Target, a DUF2703 domain-containing protein: MKTLKIEWKHLDVEGETCDRCYDTGENLANEVKRLNRALQSKGIEVEWIETKLDDTQIPQSNMLLFNGVPIEDILNIEVSENYCDSCTTLLGAETYCRTVRYEGNEYEDIPAKAIRQAALKVMGIDEEPPAEKSCCSCNSSGCC

Starting antibody Fv (heavy chain H: and light chain L:, each numbered sequentially; target residues have no prefix): VH: QITLKESGPTLVKPTQTLTLTCTVSGFSLSNRKYHWIRQPPGKALEWLGVIWHNDKKYYNAAFMSRLTITKDNSKNQVVLTMNNMDPVDTATYYCARSMLVGDEMDYWGQGTLVTVSS VL: DIQMTQSPSSLSASVGDRVTITCKASQDIGKYLAWYQQKPGKAPKLLIYDAKKRFTGVPDRFSGSGYGTDFTFTISSLQPEDIATYFCQQTLDTPLTFGQGTKLEIK

All structures and binding outcomes described here were computed, not measured by experiment.

## Round 1

H:N31T+H:K33M ranked far worse than the starting design, which remained the template. H:N31 had rested against target E16 and T17 and hydrogen-bonded to the T17 backbone, while H:K33 had formed a salt bridge with E26. The mutant could not be placed reliably on the target, so its contacts were unknown, although uncharged methionine cannot form that bridge.

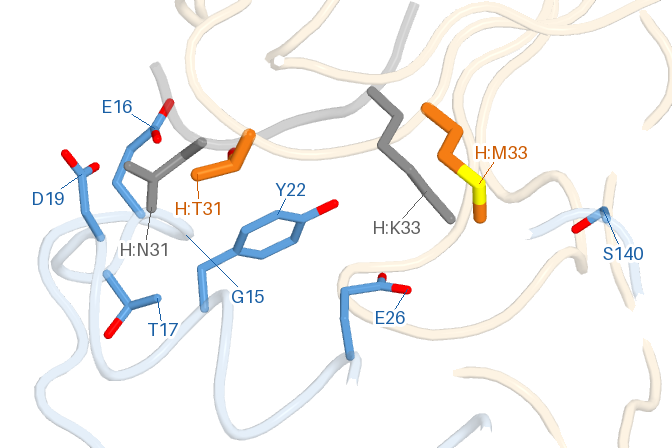
H:N31T+H:K33M near target E16, T17 and E26, with old side chains gray, new ones orange and target residues blue. These views use one predicted model apiece and draw its polar contacts as dashes; only those that persist from model to model count as bonds in the text.

## Round 2

H:F27R+L:D93T left predicted binding about the same and was not kept. H:R27 exchanged contact with E16 for a hydrogen bond to the E14 backbone, and L:T93 exchanged the R37 salt bridge for a hydrogen bond to the C138 backbone. H:N31 also bonded to D19, so gains may have offset losses.

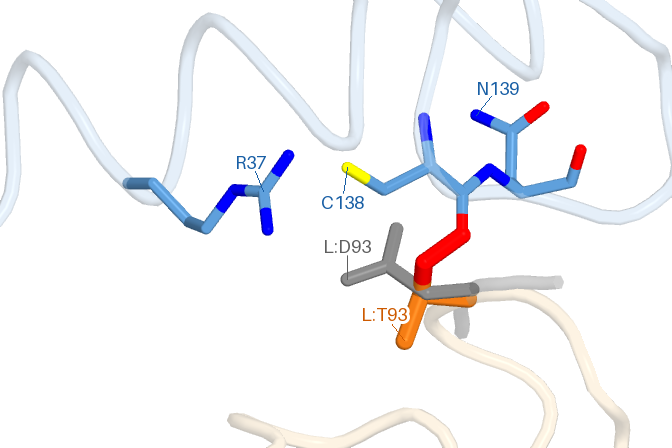
L:D93T beside target R37, C138 and N139.

## Round 3

H:Y34M ranked level with the template, which was retained. Neither side chain touched the target consistently. Elsewhere, the H:S28 backbone gained a hydrogen bond to E16, while H:F27 lost contact with E16 and H:W52 with E26.

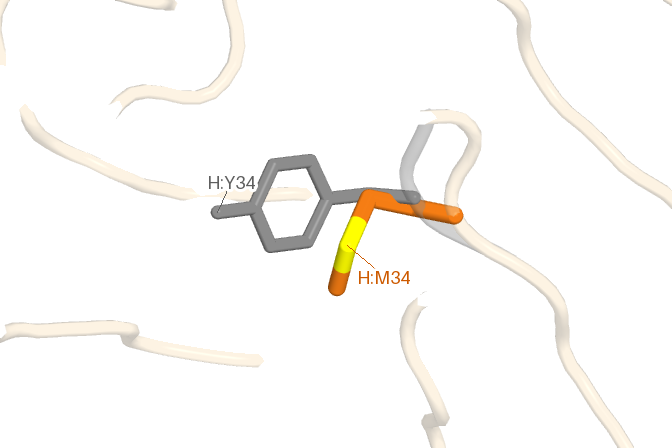
H:Y34M, with no target residue close enough to be drawn.

## Round 4

With H:L100I, the modelled interaction was essentially unchanged, and leucine stayed. Both isomers lay against W8 and Y22, suggesting that this aromatic patch could accommodate either hydrophobic shape. H:W52 picked up a contact with N139.

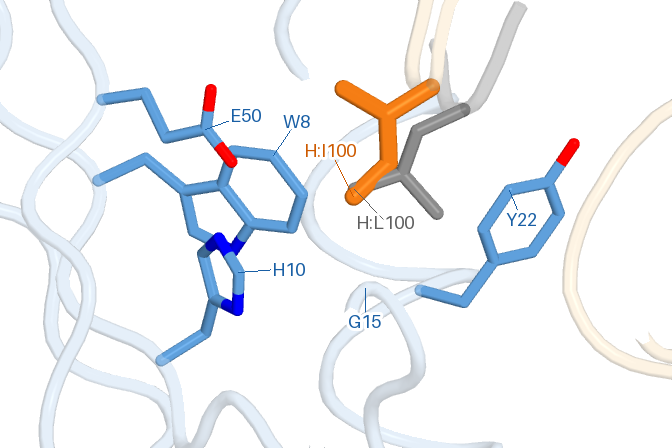
H:L100I beside target W8 and Y22.

## Round 5

H:N54Y+H:V101T was predicted to bind more weakly and was dropped. H:Y54 only grazed D19 and D23, where asparagine had made no lasting contact. H:T101 kept valine's contacts with W8, G25 and W48 but not E26. H:W52 also left E26, and H:H53 lost its hydrogen bond to D23. Either a disturbed CDR-H2 or a hydroxyl placed among tryptophans could have been responsible.

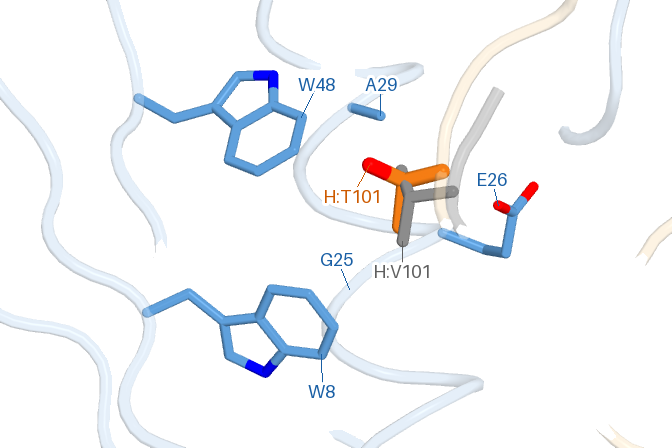
H:V101T among target W8, G25, E26 and W48.

## Round 6

H:N31H+H:L100I came out behind in the prediction, so the template stood. H:H31 hydrogen-bonded to E16 but gave up asparagine's hold on T17, and H:I100 touched Y22 but no longer W8. Because H:L100I alone had been neutral, the histidine, or the combination, was the likelier cause.

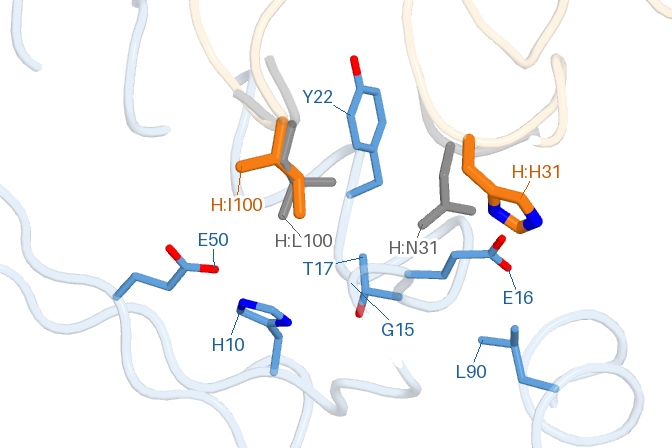
H:N31H+H:L100I near target E16, T17 and Y22.

## Round 7

The modelled interaction got weaker with H:H53W+L:D93E, and neither mutation was kept. H:W53 covered D19 as well as Y22 but lacked histidine's hydrogen bond to D23. L:E93 preserved the R37 salt bridge, while H:N31 reached Y22 and H:F27 left E16. The missing D23 bond was a plausible cause, though the pair did not isolate it.

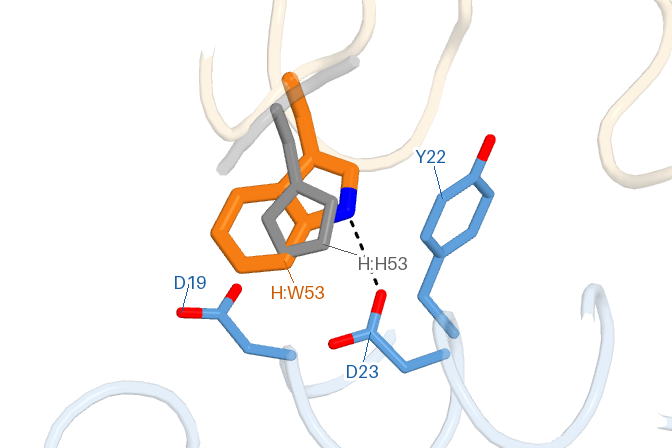
H:H53W beside target D19, Y22 and D23.

## Round 8

H:H53Y+L:T94Y was predicted to bind more tightly and became the template. H:Y53 kept the D23 hydrogen bond while spreading from Y22 onto D19 and D23. L:Y94 merely brushed N139, where threonine had made no stable contact. H:N31 met Y22 and H:Y58 met N139, but H:W52 left E26. An aromatic ring tipped with a hydroxyl may suit this aromatic and acidic stretch of helix, although neither mutation was tested alone.

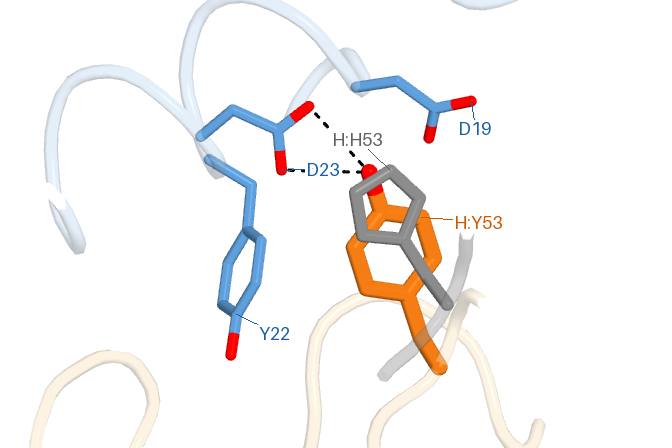
H:H53Y beside target D19, Y22 and D23.

## Round 9

H:N31T was expected to be a much weaker binder and was discarded. Threonine still touched Y22 but lost T17, including the backbone hydrogen bond. The H:S28 bond to E16 and the H:Y53 contact with D19 also disappeared, though the H:R32 backbone gained a bond to Y22. The shorter, branched side chain probably could not reach the target loop as asparagine's amide had.

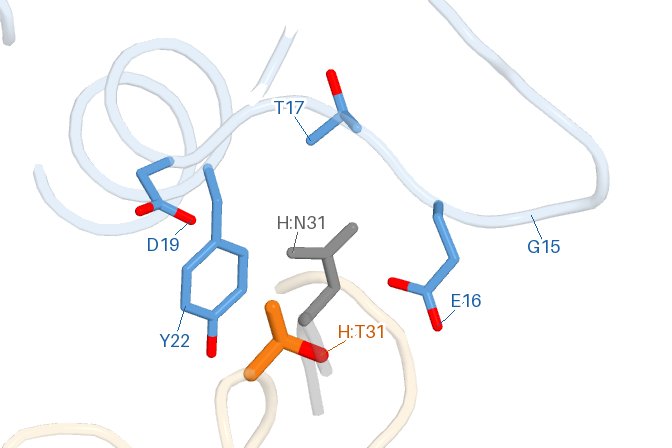
H:N31T near target E16, T17 and Y22.

## Round 10

H:Y58I ranked better and was carried forward. Tyrosine had leaned on N139, whereas isoleucine made no persistent target contact. H:W52 gained a hydrogen bond to E26, and H:V101 stopped touching that residue. The benefit may have been indirect, since the contacts of H:I58 itself offered no explanation.

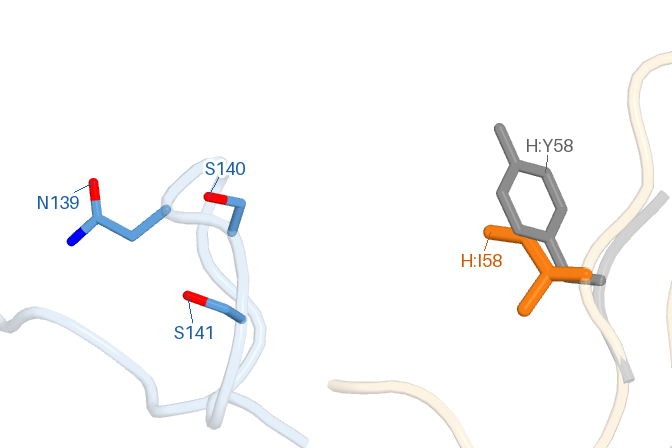
H:Y58I near target N139, S140 and S141.

## Round 11

H:Y53K+L:Y32D came out far behind in the prediction and was set aside. H:K53 formed a salt bridge with D19 and still touched Y22, but lost D23. L:D32, like tyrosine, lay against target K33, with no salt bridge despite the opposite charges. H:N31 no longer nestled against T17, and the H:G102 backbone lost its bond to E26. Complementary charges apparently did not compensate for removing these tyrosines together.

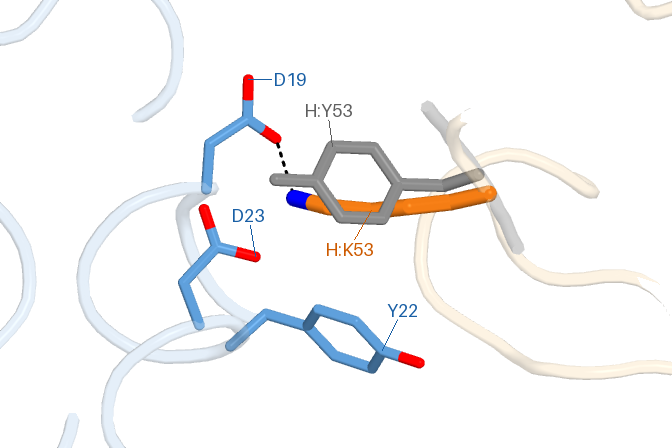
H:Y53K beside target D19, Y22 and D23.

## Round 12

With H:Y53N, the antibody was predicted to bind more weakly, so tyrosine stayed. Asparagine touched only Y22, giving up D19 and D23 along with the hydrogen bond. New contacts from H:K33 and H:V101 to E26, and a salt bridge from H:D103 to target K33, did not make up the difference. This single mutation suggested that tyrosine's reach and broad ring mattered here.

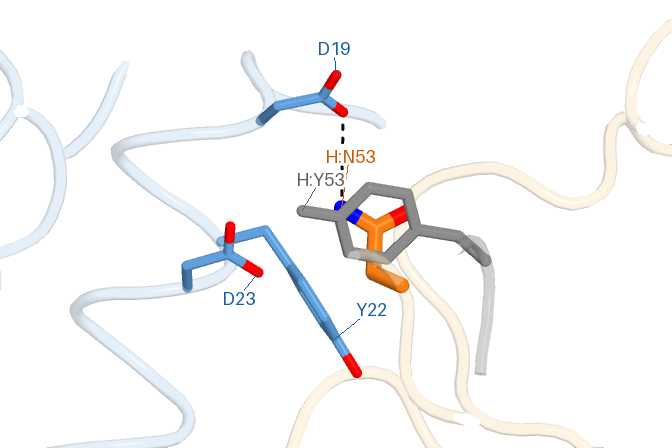
H:Y53N beside target D19, Y22 and D23.

## Round 13

H:V101G+L:G30N came out ahead in the prediction and became the template. Valine had sat against W8, G25, A29 and W48, whereas H:G101 only skimmed that surface. L:N30 hydrogen-bonded to Q40, where glycine had had no regular partner. H:D103 formed a salt bridge with target K33, and L:K31 gained a salt bridge with E45 and a hydrogen bond to the V46 backbone. The H:G102 backbone bond to E26 was lost. Removing bulk may have let the light chain settle closer, or the new amide may have drawn it in; the effects were not separated.

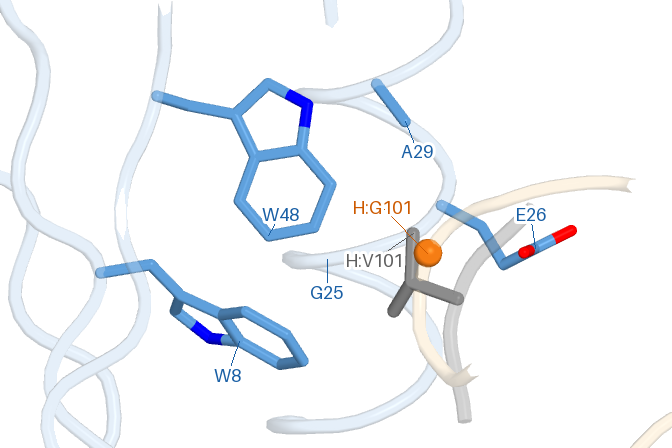
H:V101G among target W8, G25, E26, A29 and W48.

## Round 14

H:S98T+H:M99L made no appreciable difference to predicted binding and was not adopted. Neither position engaged the target steadily before or after these conservative mutations. H:N31 gained contact with Y22, and L:K31 lost its bond to the V46 backbone.

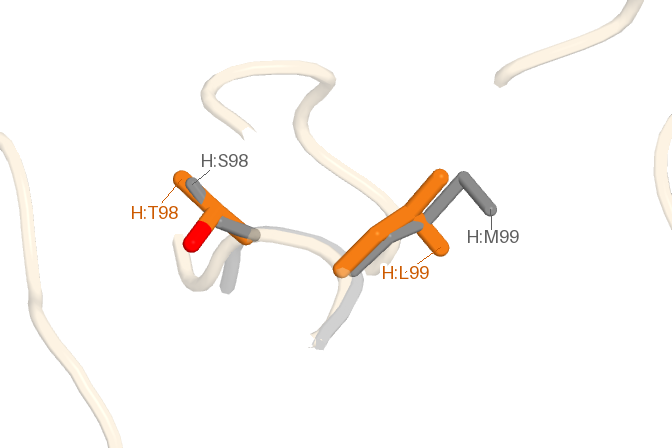
H:S98T+H:M99L, with no target residue near enough to be drawn.

## Round 15

H:N31H+H:R32K ranked worse, leaving the template in place. H:H31 kept the T17 backbone bond but moved from E16 toward C18, D19 and Y22, also hydrogen-bonding to D19. H:K32 lost arginine's bond to the G15 backbone and scarcely reached Y22. The H:G101 backbone gained a bond to E26, while close contacts of H:F27 with G15, L:Y67 with Q40 and L:L92 with target K33 lapsed. The new bonds seemingly did not offset these losses.

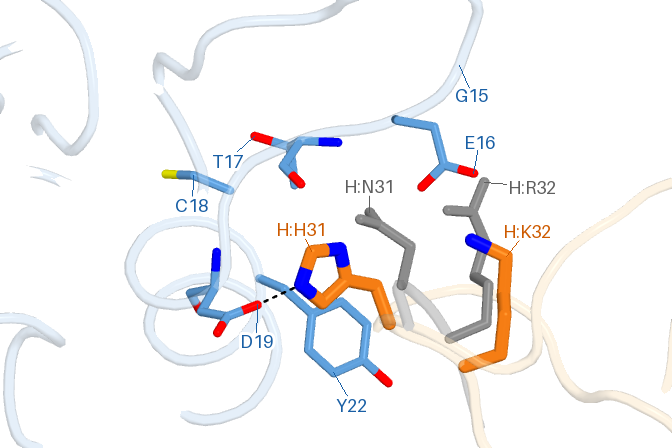
H:N31H+H:R32K near target G15, T17, D19 and Y22.

## Round 16

With H:N31H+H:Y34M, the modelled interaction got much weaker, and the pair was dropped. H:H31 bonded to D19 and touched Y22 in place of E16 and T17, while H:M34, like tyrosine, had no consistent target contact. The antibody shifted on the target: H:F27 and H:R32 lost their hold around G15 and E16, and H:Y53 and the H:G101 backbone met E26. H:Y34M had been neutral on an earlier template, so the histidine, perhaps aggravated by methionine, probably released the target loop.

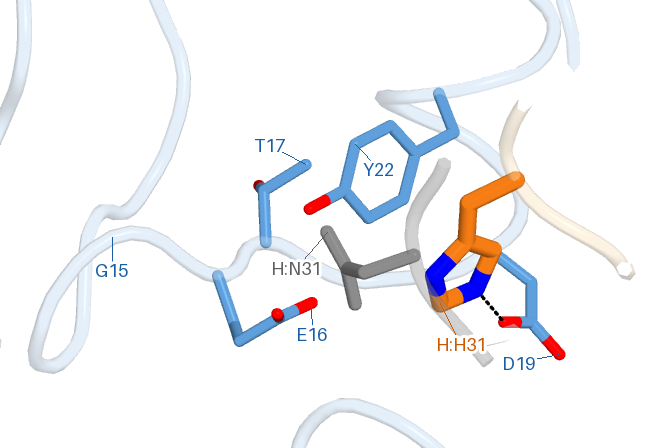
H:N31H near target E16, T17, D19 and Y22.

## Round 17

L:D93E ranked about the same, and the template was retained. Aspartate had formed a salt bridge with R37 while lying near the like-charged E132. Glutamate hardly reached R37 but was no longer close to E132, so lost attraction and relieved repulsion may have cancelled.

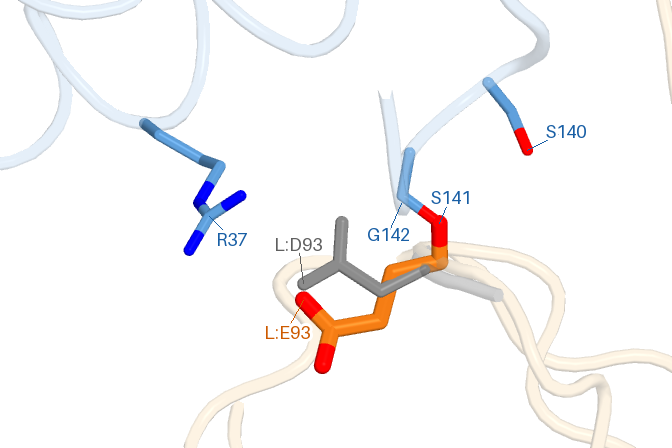
L:D93E near target R37, S140, S141 and G142.

## Final design

The best design was the template from round 13, carrying H:H53Y+H:Y58I+H:V101G+L:G30N+L:T94Y. It ranked far better than the start, and its interface was predicted with confidence.

Final sequence: VH: QITLKESGPTLVKPTQTLTLTCTVSGFSLSNRKYHWIRQPPGKALEWLGVIWYNDKKIYNAAFMSRLTITKDNSKNQVVLTMNNMDPVDTATYYCARSMLGGDEMDYWGQGTLVTVSS VL: DIQMTQSPSSLSASVGDRVTITCKASQDINKYLAWYQQKPGKAPKLLIYDAKKRFTGVPDRFSGSGYGTDFTFTISSLQPEDIATYFCQQTLDYPLTFGQGTKLEIK

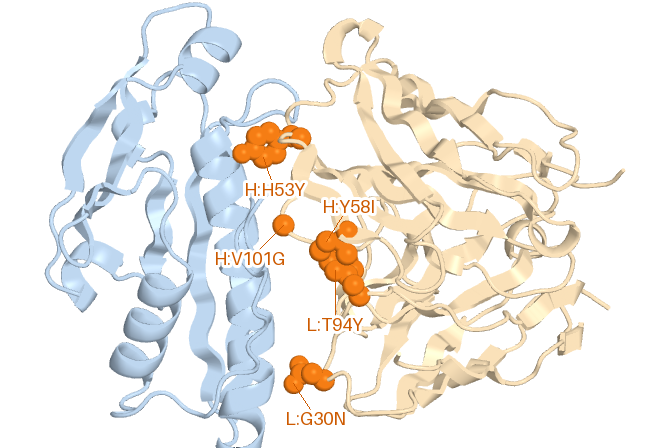
The final complex, with the target pale blue, the binder pale orange and side chains that differ from the start as orange spheres.

## What the target wants

The predictions favored asparagine at H:31, bonded to the T17 backbone, with H:F27 and H:R32 holding the same loop at G15 and E16. At H:53 they favored tyrosine, which covered D19 and Y22 while hydrogen-bonding to D23. Single mutations supported both preferences, as well as isoleucine over tyrosine at H:58. An aliphatic residue at H:100 suited W8 and Y22, and glycine at H:101 was favored together with an amide at L:30 facing Q40.

The final model also paired H:K33 and H:W52 with E26, H:D103 and L:Y32 with target K33, L:L92 with target K33 and R37, and the basic L:K31 and L:K53 with the acidic E45 and E47. None of these binder residues was mutated alone. The L:D93 salt bridge with R37 appeared dispensable.

The predictions argued against threonine or histidine at H:31, and against side chains at H:53 that gave up D23, even when they offered a larger ring or a new salt bridge, although most of those variants carried a second mutation.